The target was a putative ester cyclase from Caulobacter.

Target sequence: MGTMMTAADPAFAPSDEAVVRAFIDQAWNKGDYRHLPSQLAPVVTLHFHGKDIPLRVEDMIGFVERFRNAFADFNWQVDEAVSQGGTVAMRTTFSGTMTGSFDGHPPNGKQMRVSFQLFAHVRDGRIQELWEEYDVAGMRRQLGLEP

Starting minibinder: MPEDLSFEERLERLLEVMREAENDPAIGGQDAFIIVLDAMDEFGLDTSDPEVAEELIGFIRRIFFGEEPAQ

Structure prediction before any mutation:
Amino acid sequence: MGTMMTAADPAFAPSDEAVVRAFIDQAWNKGDYRHLPSQLAPVVTLHFHGKDIPLRVEDMIGFVERFRNAFADFNWQVDEAVSQGGTVAMRTTFSGTMTGSFDGHPPNGKQMRVSFQLFAHVRDGRIQELWEEYDVAGMRRQLGLEP
Amino acid sequence: MPEDLSFEERLERLLEVMREAENDPAIGGQDAFIIVLDAMDEFGLDTSDPEVAEELIGFIRRIFFGEEPAQ
Repeated sequence: MGTMMTAADPAFAPSDEAVVRAFIDQAWNKGDYRHLPSQLAPVVTLHFHGKDIPLRVEDMIGFVERFRNAFADFNWQVDEAVSQGGTVAMRTTFSGTMTGSFDGHPPNGKQMRVSFQLFAHVRDGRIQELWEEYDVAGMRRQLGLEP
Repeated sequence: MPEDLSFEERLERLLEVMREAENDPAIGGQDAFIIVLDAMDEFGLDTSDPEVAEELIGFIRRIFFGEEPAQ
């Protein structure tokens, strides 16, 4: 299996869902960025708050580190996933304990557990676009960061 | 007000919003981000323009990653 299944053989390329799961597990859950250049398009479009934000790999690392530095036990769990035709949709959960600074707020030891919805377009084994929706107000409330 | 302003004037207004949000200690990074995204709508600016995209990315790096602009 291993020697017959290589990254150079298109017949054995990972599924679209597997690419997104590996991205979540390796970069977000483990802080392993070595695979990001093969998992992401050179520019990934993040669709957020009505904007199309062009992110390079270094920008994605910045967002991952924003969370991993603030929450030493950060975990992104995929709860459900479906995929078809290059589209991957996931219901997920963020969790962590605020042991570091987050968005200008000092660490406070509070915990979060937040629903996070993800929609991705994958082409040629690379994430091209991401739509993200999560309960920002709920997260801030759990962490005591409400105005 | 955006209807009578040039692109350059609208961009300068956006940059002013960015500076104000960055320098207000009462504003957290997430709130600053939303304020700037809303201001883009107000000034009729979007990331289809490469200069707007670069300014937004620079802003993101400053508020979330602790980086200075490349220049």

All structures and binding effects described here came from computed models of the complex, and none was measured.

Within the binder, the G28Y, I57K and R61K mutations sharply decreased predicted affinity. No reliable docking emerged, so only the old contacts offered clues. Gly28 and Ile57 had merely grazed the target, whereas Arg61 had formed salt bridges with its Glu58 and Asp59. Lysine kept the charge but may have lacked arginine's reach. The starting design remained the template.

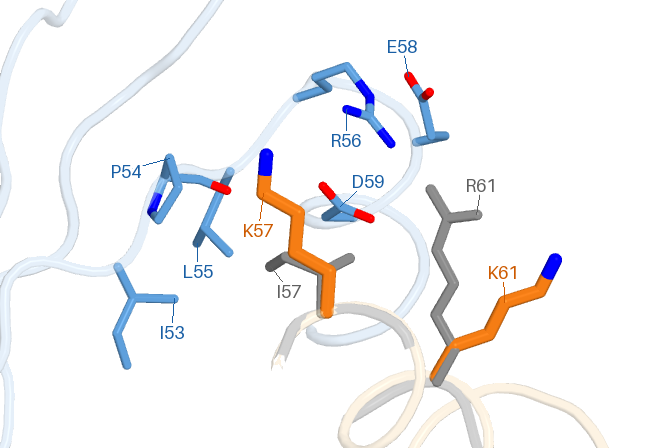
I57K and R61K overlaid on the earlier pose near target Ile53, Arg56, Glu58 and Asp59, with old side chains gray, new ones orange and target residues blue. Only one of the repeated predictions is pictured each time, with dashes for its possible hydrogen bonds; the text goes by what most predictions agree on, which may be fewer bonds.

Introducing F33L, P50E and F64L gave a large improvement in predicted binding. On the binder's second helix, Leu33 still rested against target Phe48 but gave up Ile53. On the third, Leu64 kept target Phe63 and Arg66 but let go of Asp103. Position 50 made no lasting contact before or after.

The smaller side chains may have let the helices settle better. Binder Gln30 gained a hydrogen bond to target Tyr134, and binder Ile60 reached target Ile53. Binder Arg61 found the backbone of target Glu58 and escaped the like charge of target Arg56. No single mutation could be credited, and all three were carried into the new template.

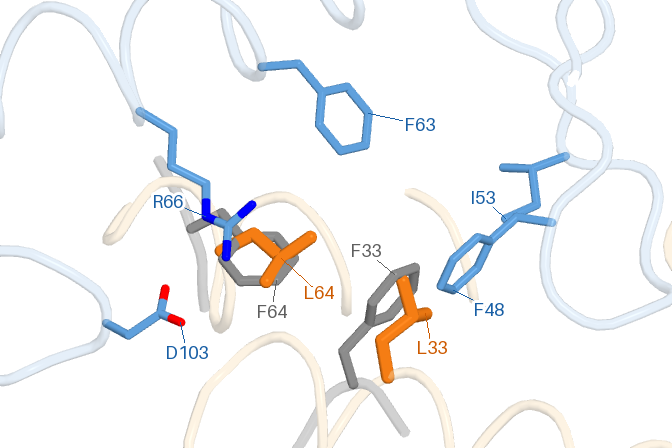
F64L and F33L beside target Phe48, Ile53, Phe63, Arg66 and Asp103.

The D38F, D41E and L56A substitutions greatly reduced predicted affinity, leaving the binder's placement uncertain. In the template, Asp38 had hydrogen-bonded to the target's His49, Asp41 had paired with its Lys51, and Leu56 had covered its Ile53. Phenylalanine could not supply that hydrogen bond, glutamate carried the charge farther out, and alanine offered less hydrophobic surface. Any of these could have mattered, and the template stayed.

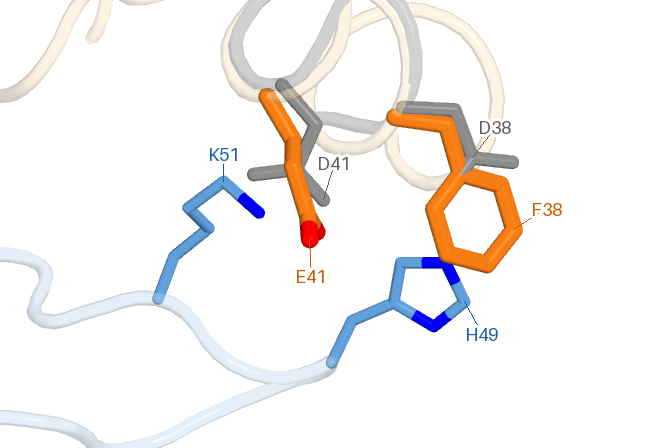
D41E and D38F overlaid on the earlier pose, with target His49 and Lys51.

The mutant carrying G28H, L33W, T47W and A53V, modelled with the target, seemed a far weaker binder and was dropped. The binder's loop residue Thr47 had hydrogen-bonded to the backbone of target Asp52 and lain against Pro54, which binder Ala53 also brushed. Every replacement added bulk, including tryptophan where Leu33 had met target Phe48. Crowding was plausible, but there was no trustworthy pose to confirm it.

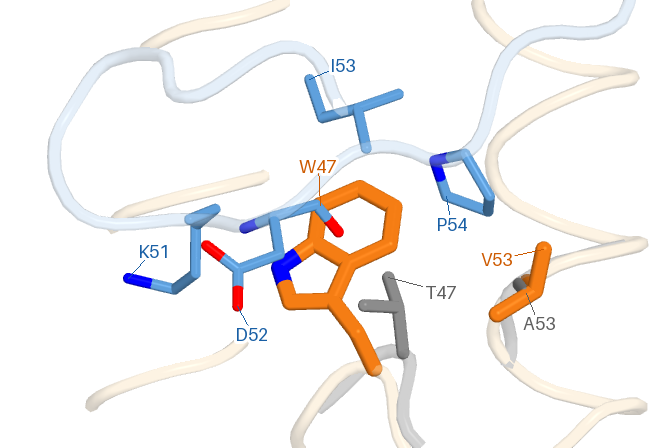
T47W and A53V superimposed on the earlier pose, along target Lys51 to Pro54.

I34L, I57L and I63V made the binder bind worse in the prediction. Leu34 touched the target's Phe48 as well as the His49 that isoleucine had met. Leu57 only skimmed the target, as before, and binder position 63 stayed out of contact. The losses lay elsewhere: binder Gln30 and Arg61 gave up their hydrogen bonds to target Tyr134 and Glu58, and Arg61 again approached target Arg56. Conservative swaps had apparently disturbed more distant polar contacts, and the template was kept.

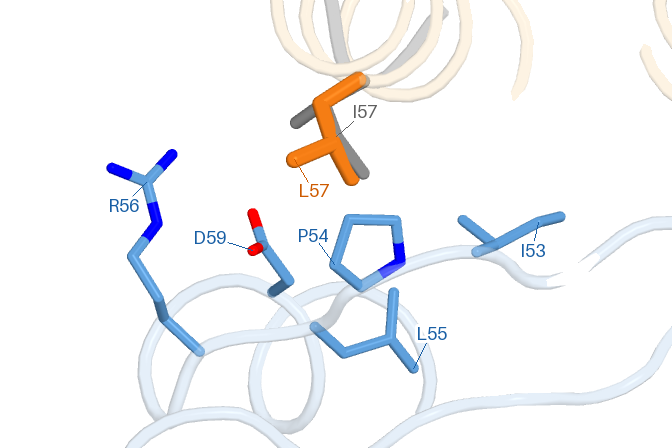
I57L next to target Ile53, Pro54, Leu55, Arg56 and Asp59.

Once G28N, D38E, I57V and F65Y were in the sequence, expected affinity was much lower, and no dependable complex formed. Binder Phe65 had lain across the target's Asp59, Gly62 and Phe63. A glycine in a helix leaves a flat patch that suits a ring, and tyrosine's hydroxyl may have fitted poorly there. The mutant also lengthened the acid that bonded to target His49 and replaced the flexible loop glycine, so the cause stayed open. None of this was retained.

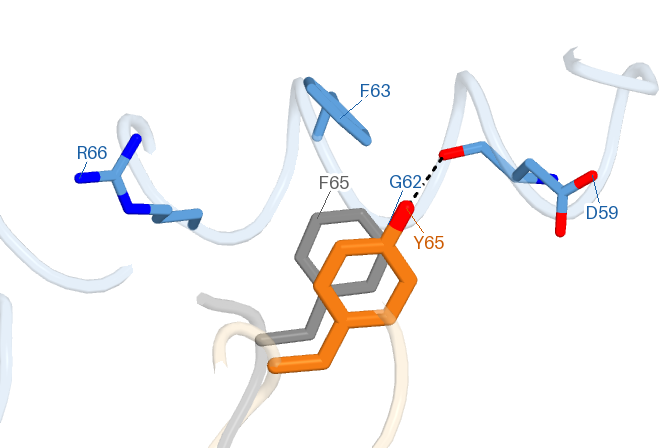
F65Y with target Asp59, Gly62, Phe63 and Arg66.

The changes L37V, D41I and F65I heavily decreased the binder's computed affinity and were discarded. Binder Leu37 had nestled among target Phe48, His49 and Lys51, a spot the shorter valine probably could not fill. Isoleucine could neither replace Asp41's salt bridge to target Lys51 nor mimic the flat ring of Phe65. The model found no convincing arrangement for this mutant.

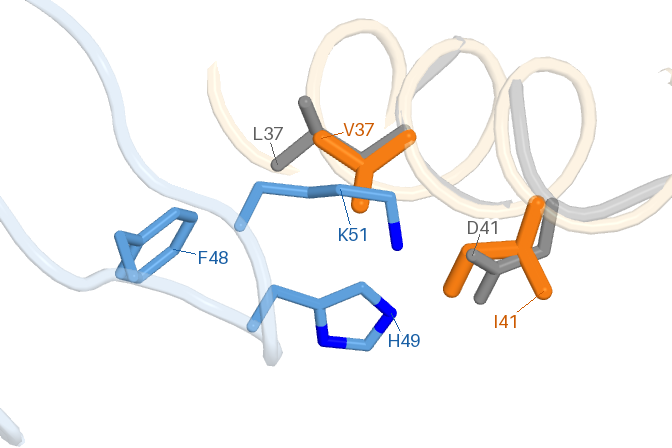
L37V and D41I placed on the earlier pose, beside target Phe48, His49 and Lys51.

With Q30K, L33V, D41Y and L64A came a steep decline in predicted binding, and the docking became unreliable. Binder Gln30 had bonded to target Tyr134 and leaned on Val136, and lysine would have brought a positive charge near the target's Arg66 and Arg140. Valine and alanine trimmed the binder's contacts with target Phe48 and Phe63, while tyrosine removed the charge facing target Lys51. The template stood.

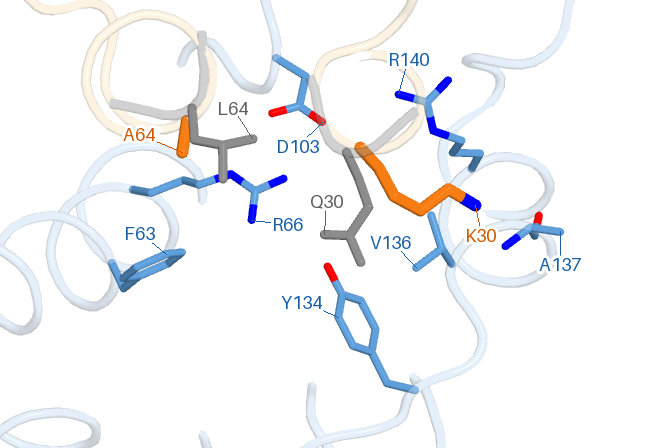
Q30K and L64A overlaid on the earlier pose, among target Phe63, Arg66, Tyr134, Val136 and Arg140.

The L37K, D41N, L64S and F65I substitutions cut modelled affinity severely and were also set aside. No credible pose remained, but the chemistry suggested a clash of charges: binder Lys37 would have sat beside target Lys51 just as Asn41 withdrew the balancing acid. Serine and isoleucine also replaced the leucine and aromatic ring that had covered target Phe63.

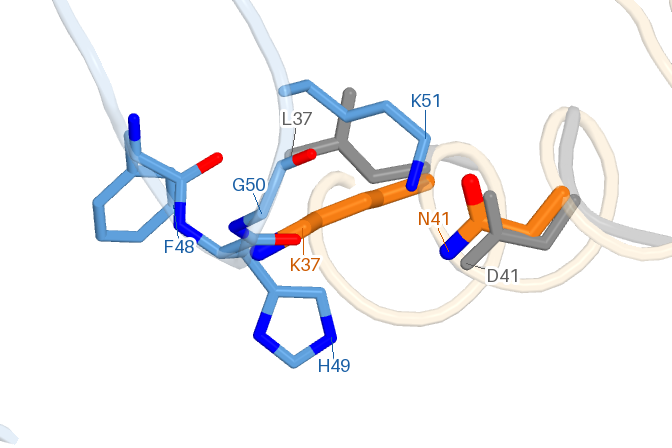
L37K and D41N mapped onto the earlier pose, next to target Phe48 through Lys51.

Modelled in complex, the G29S, I34L and R61K mutant appeared a much weaker binder, with no well-defined position, and it was rejected. Leucine at binder position 34 had already proved compatible with docking, so suspicion fell on the other mutations. Binder Gly29 had grazed target Asp103, perhaps leaving little room for serine. Lysine may have been unable to reproduce Arg61's simultaneous hold on the target's Glu58 backbone and Asp59 side chain.

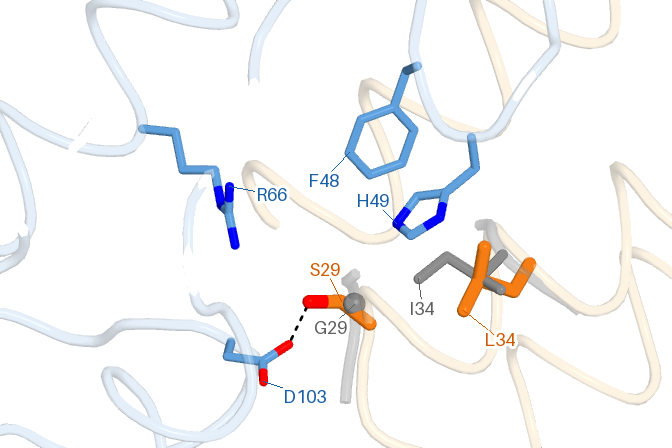
I34L and G29S with target Phe48, His49, Arg66 and Asp103.

G28K, I34L and F65Y made the design bind far worse by prediction, with no pose that could be trusted, so the template was unchanged. Tyrosine again replaced the binder ring lying over target Gly62. Binder Gly28 had hardly met target Asp103, yet every mutant replacing it had fared badly. Glycine permits backbone angles that other residues resist, so its role may have been to shape the loop before the second helix.

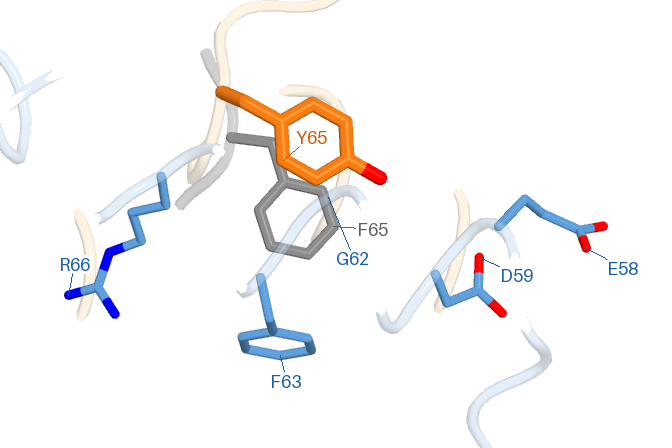
F65Y near target Glu58, Asp59, Gly62, Phe63 and Arg66.

Once the binder carried I34V, L37I and R61K, its predicted affinity was far lower and its docking was unresolved. Valine shortened the side chain resting on target His49, and isoleucine moved Leu37's branch closer to the backbone, perhaps spoiling its fit against target Phe48 and Lys51. R61K had again accompanied a large loss, although it was never tested alone. The mutant was not kept.

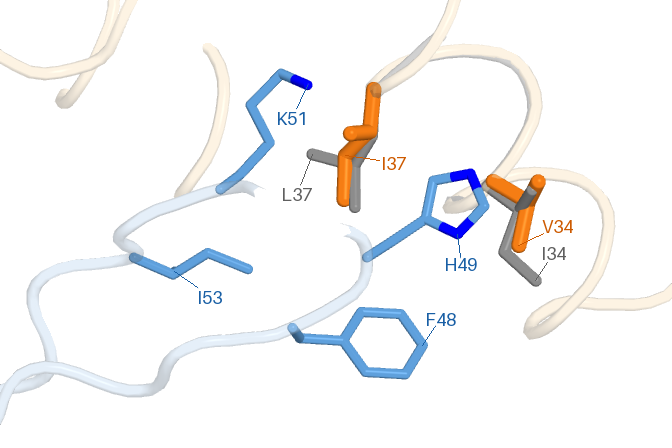
L37I and I34V overlaid on the earlier pose, facing target Phe48, His49, Lys51 and Ile53.

Within the binder, G29W, D31Q, D38T and L64Y greatly decreased expected affinity and left no reliable complex, so the template remained. Tryptophan needed far more room than glycine near target Asp103. Glutamine gave up Asp31's salt bridge with target Arg140, and threonine may have fallen short of target His49. Phenylalanine had docked at binder position 64 in the starting design, so any trouble from tyrosine probably involved more than ring size.

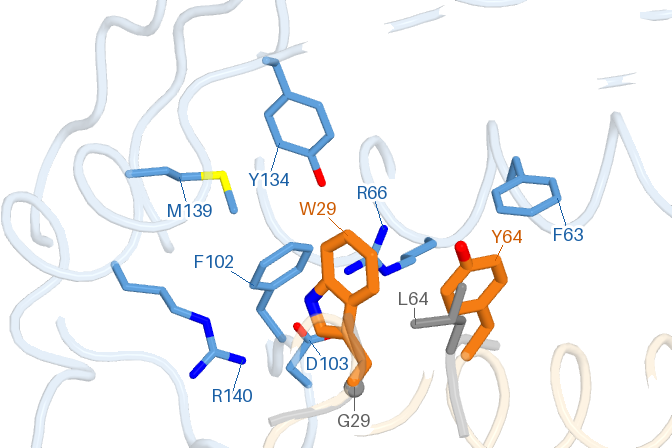
L64Y and G29W set on the earlier pose, near target Phe63, Arg66, Asp103 and Arg140.

Introducing R61E, L64Y and F65G brought a major decline in computed binding, and the model could not place the binder with confidence. All three lay on the binder's third helix. Glutamate set a negative charge against target Glu58 and Asp59, making repulsion likely. Tyrosine added a hydroxyl near target Phe63, while glycine removed the neighbouring ring and may have loosened the helix. The mutations were dropped.

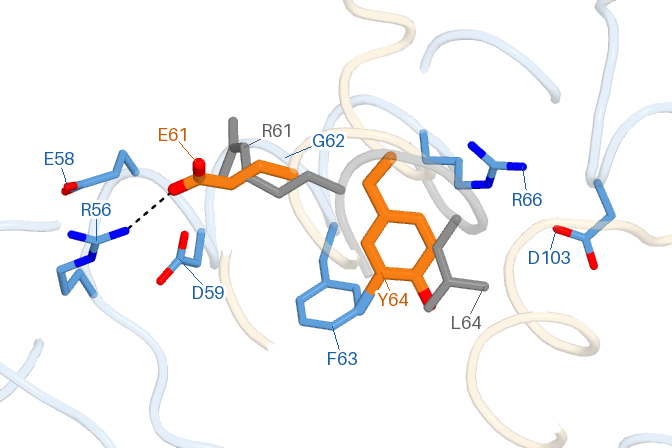
L64Y and R61E beside target Glu58, Asp59, Phe63 and Arg66.

The D41I, L64A and F65L substitutions strongly reduced predicted affinity and were not carried forward. With the docking uncertain, the likely explanation was damage at separate sites. The binder lost its acid opposite target Lys51, and both side chains covering target Phe63 shrank. Staying hydrophobic at binder positions 64 and 65 was not enough to rescue this mutant.

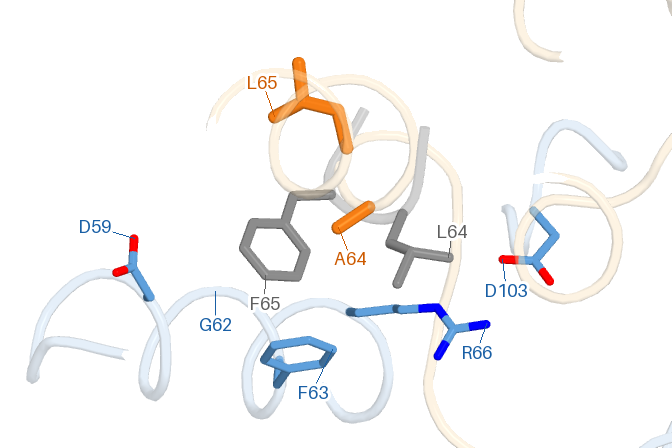
F65L and L64A overlaid on the earlier pose, with target Asp59, Gly62, Phe63 and Arg66.

The Q30W, D38N and I57H mutant seemed a far weaker binder in the model, and it docked in a shifted position. Trp30 left the target's Tyr134 and Val136 for its Leu46, Phe48, Ile53, Phe63 and Arg66. Asn38 bonded to target Lys51 instead of His49. His57, where isoleucine had made only glancing contact, lay against target Pro54 and Arg56 and hydrogen-bonded to Asp59.

Binder Glu54 also gained a salt bridge to target Arg56. However, binder Asp31 lost target Arg140, and binder Leu33 and Leu37 slid from target Phe48 to Ile53. The new contacts apparently did not make up for the displaced ones, and the template was retained.

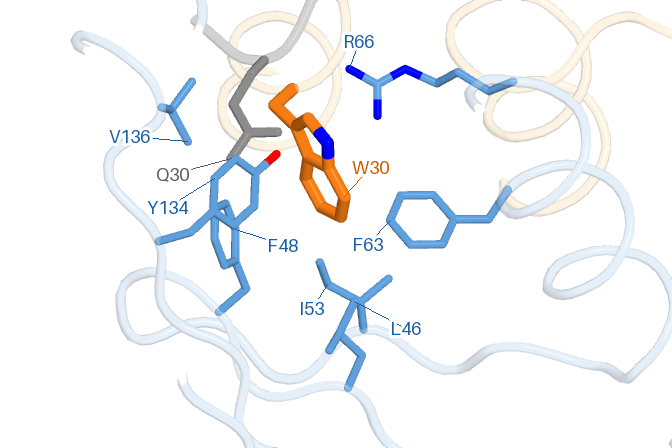
Q30W among target Leu46, Phe48, Ile53, Phe63, Arg66, Tyr134 and Val136.

I57A, I60K and F65T made the binder's predicted binding much worse, with no settled pose, and were rejected. Binder Ile60 had rested on target Ile53 and Phe63, so lysine would have pushed a charge into a greasy patch. Alanine and threonine also stripped hydrophobic surface from the same face of the binder helix, including the ring over target Gly62.

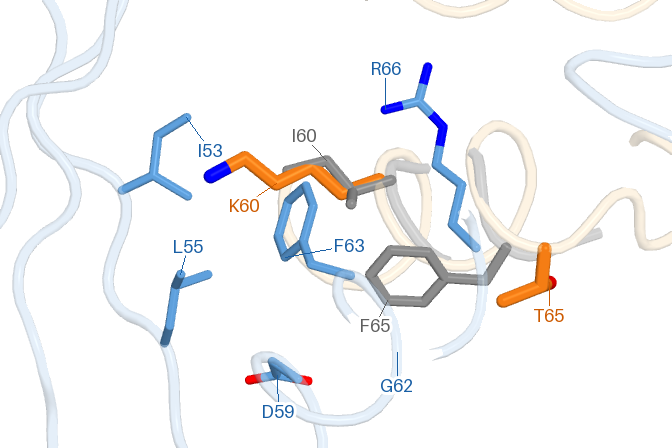
I60K and F65T laid over the earlier pose, near target Ile53, Leu55, Gly62 and Phe63.

Once L11R, A21L, Q30M and M40L were in the sequence, predicted affinity was higher. Binder Met30 gave up glutamine's hydrogen bond to the target's Tyr134, kept its Val136, and reached its Phe48 and Arg66. A flexible, nonpolar side chain plausibly suited this site without the bulk of tryptophan. Leu40 lay against target Lys51 as methionine had. Binder Leu37 gained target Ile53, while binder Thr47 lost Pro54.

Positions 11 and 21, on the binder's first helix, had no steady target contact before or after, though they could have affected the fold. Met30 offered the most visible explanation but was not tested separately. All four mutations entered the template.

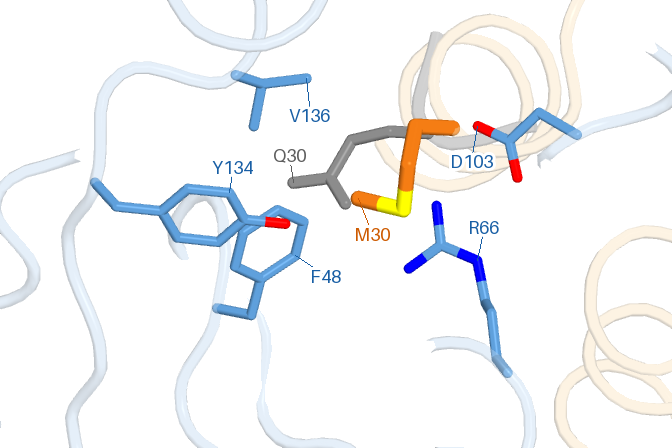
Q30M with target Phe48, Arg66, Asp103, Tyr134 and Val136.

The N23A, I34L and I63V changes left the binder's predicted affinity about the same. Binder positions 23 and 63 stayed out of contact. Leu34 again added target Phe48 to His49, but binder Met30 lost target Val136 and binder Leu37 lost target Ile53, perhaps cancelling the gain. The result hinted that I57L had caused the earlier decline alongside I34L and I63V, although the templates differed. The template was not replaced.

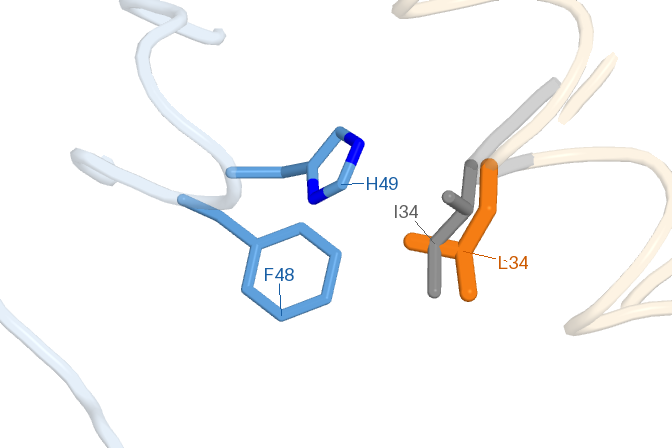
I34L beside target Phe48 and His49.

The best design overall combined F33L, P50E and F64L with L11R, A21L, Q30M and M40L. It had a confidently modelled interface and was predicted to bind far better than the starting design.

Final sequence: MPEDLSFEERRERLLEVMRELENDPAIGGMDALIIVLDALDEFGLDTSDEEVAEELIGFIRRILFGEEPAQ

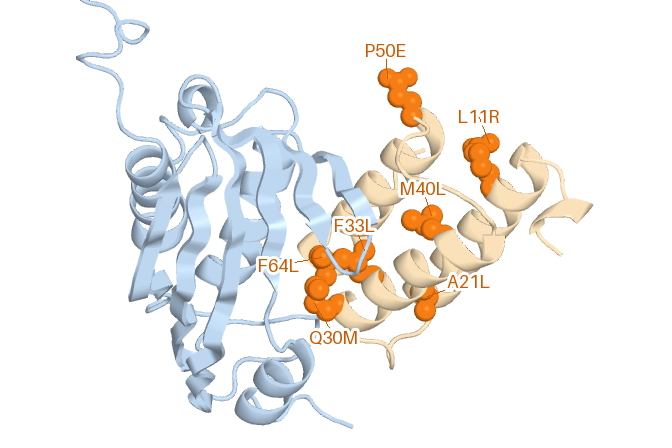
The final complex, with the target pale blue, the binder pale orange and side chains differing from the start shown as orange spheres.

The predictions favored a binder that covered the target's Phe48, Ile53 and Phe63 with well-fitted hydrophobic side chains. On the binder's second helix, that meant methionine at 30, isoleucine or leucine at 34, and leucine at 37. On the third, it meant Leu56, Ile60 and Leu64, with Phe65 over target Gly62. Polar partners completed the interface: binder Asp38 for target His49, Asp41 for target Lys51, Thr47 for the backbone of target Asp52, and Arg61 for target Glu58 and Asp59.

The models disfavored mutants that replaced binder Gly28 or Gly29, put tryptophan at 30 or 33, or placed lysine in the hydrophobic patches. The same went for those that shrank Leu64 or altered Leu37, Asp38, Asp41, Arg61 or Phe65, even conservatively. Because mutations always came in groups, these preferences were inferred from recurring patterns and were not established for any one residue.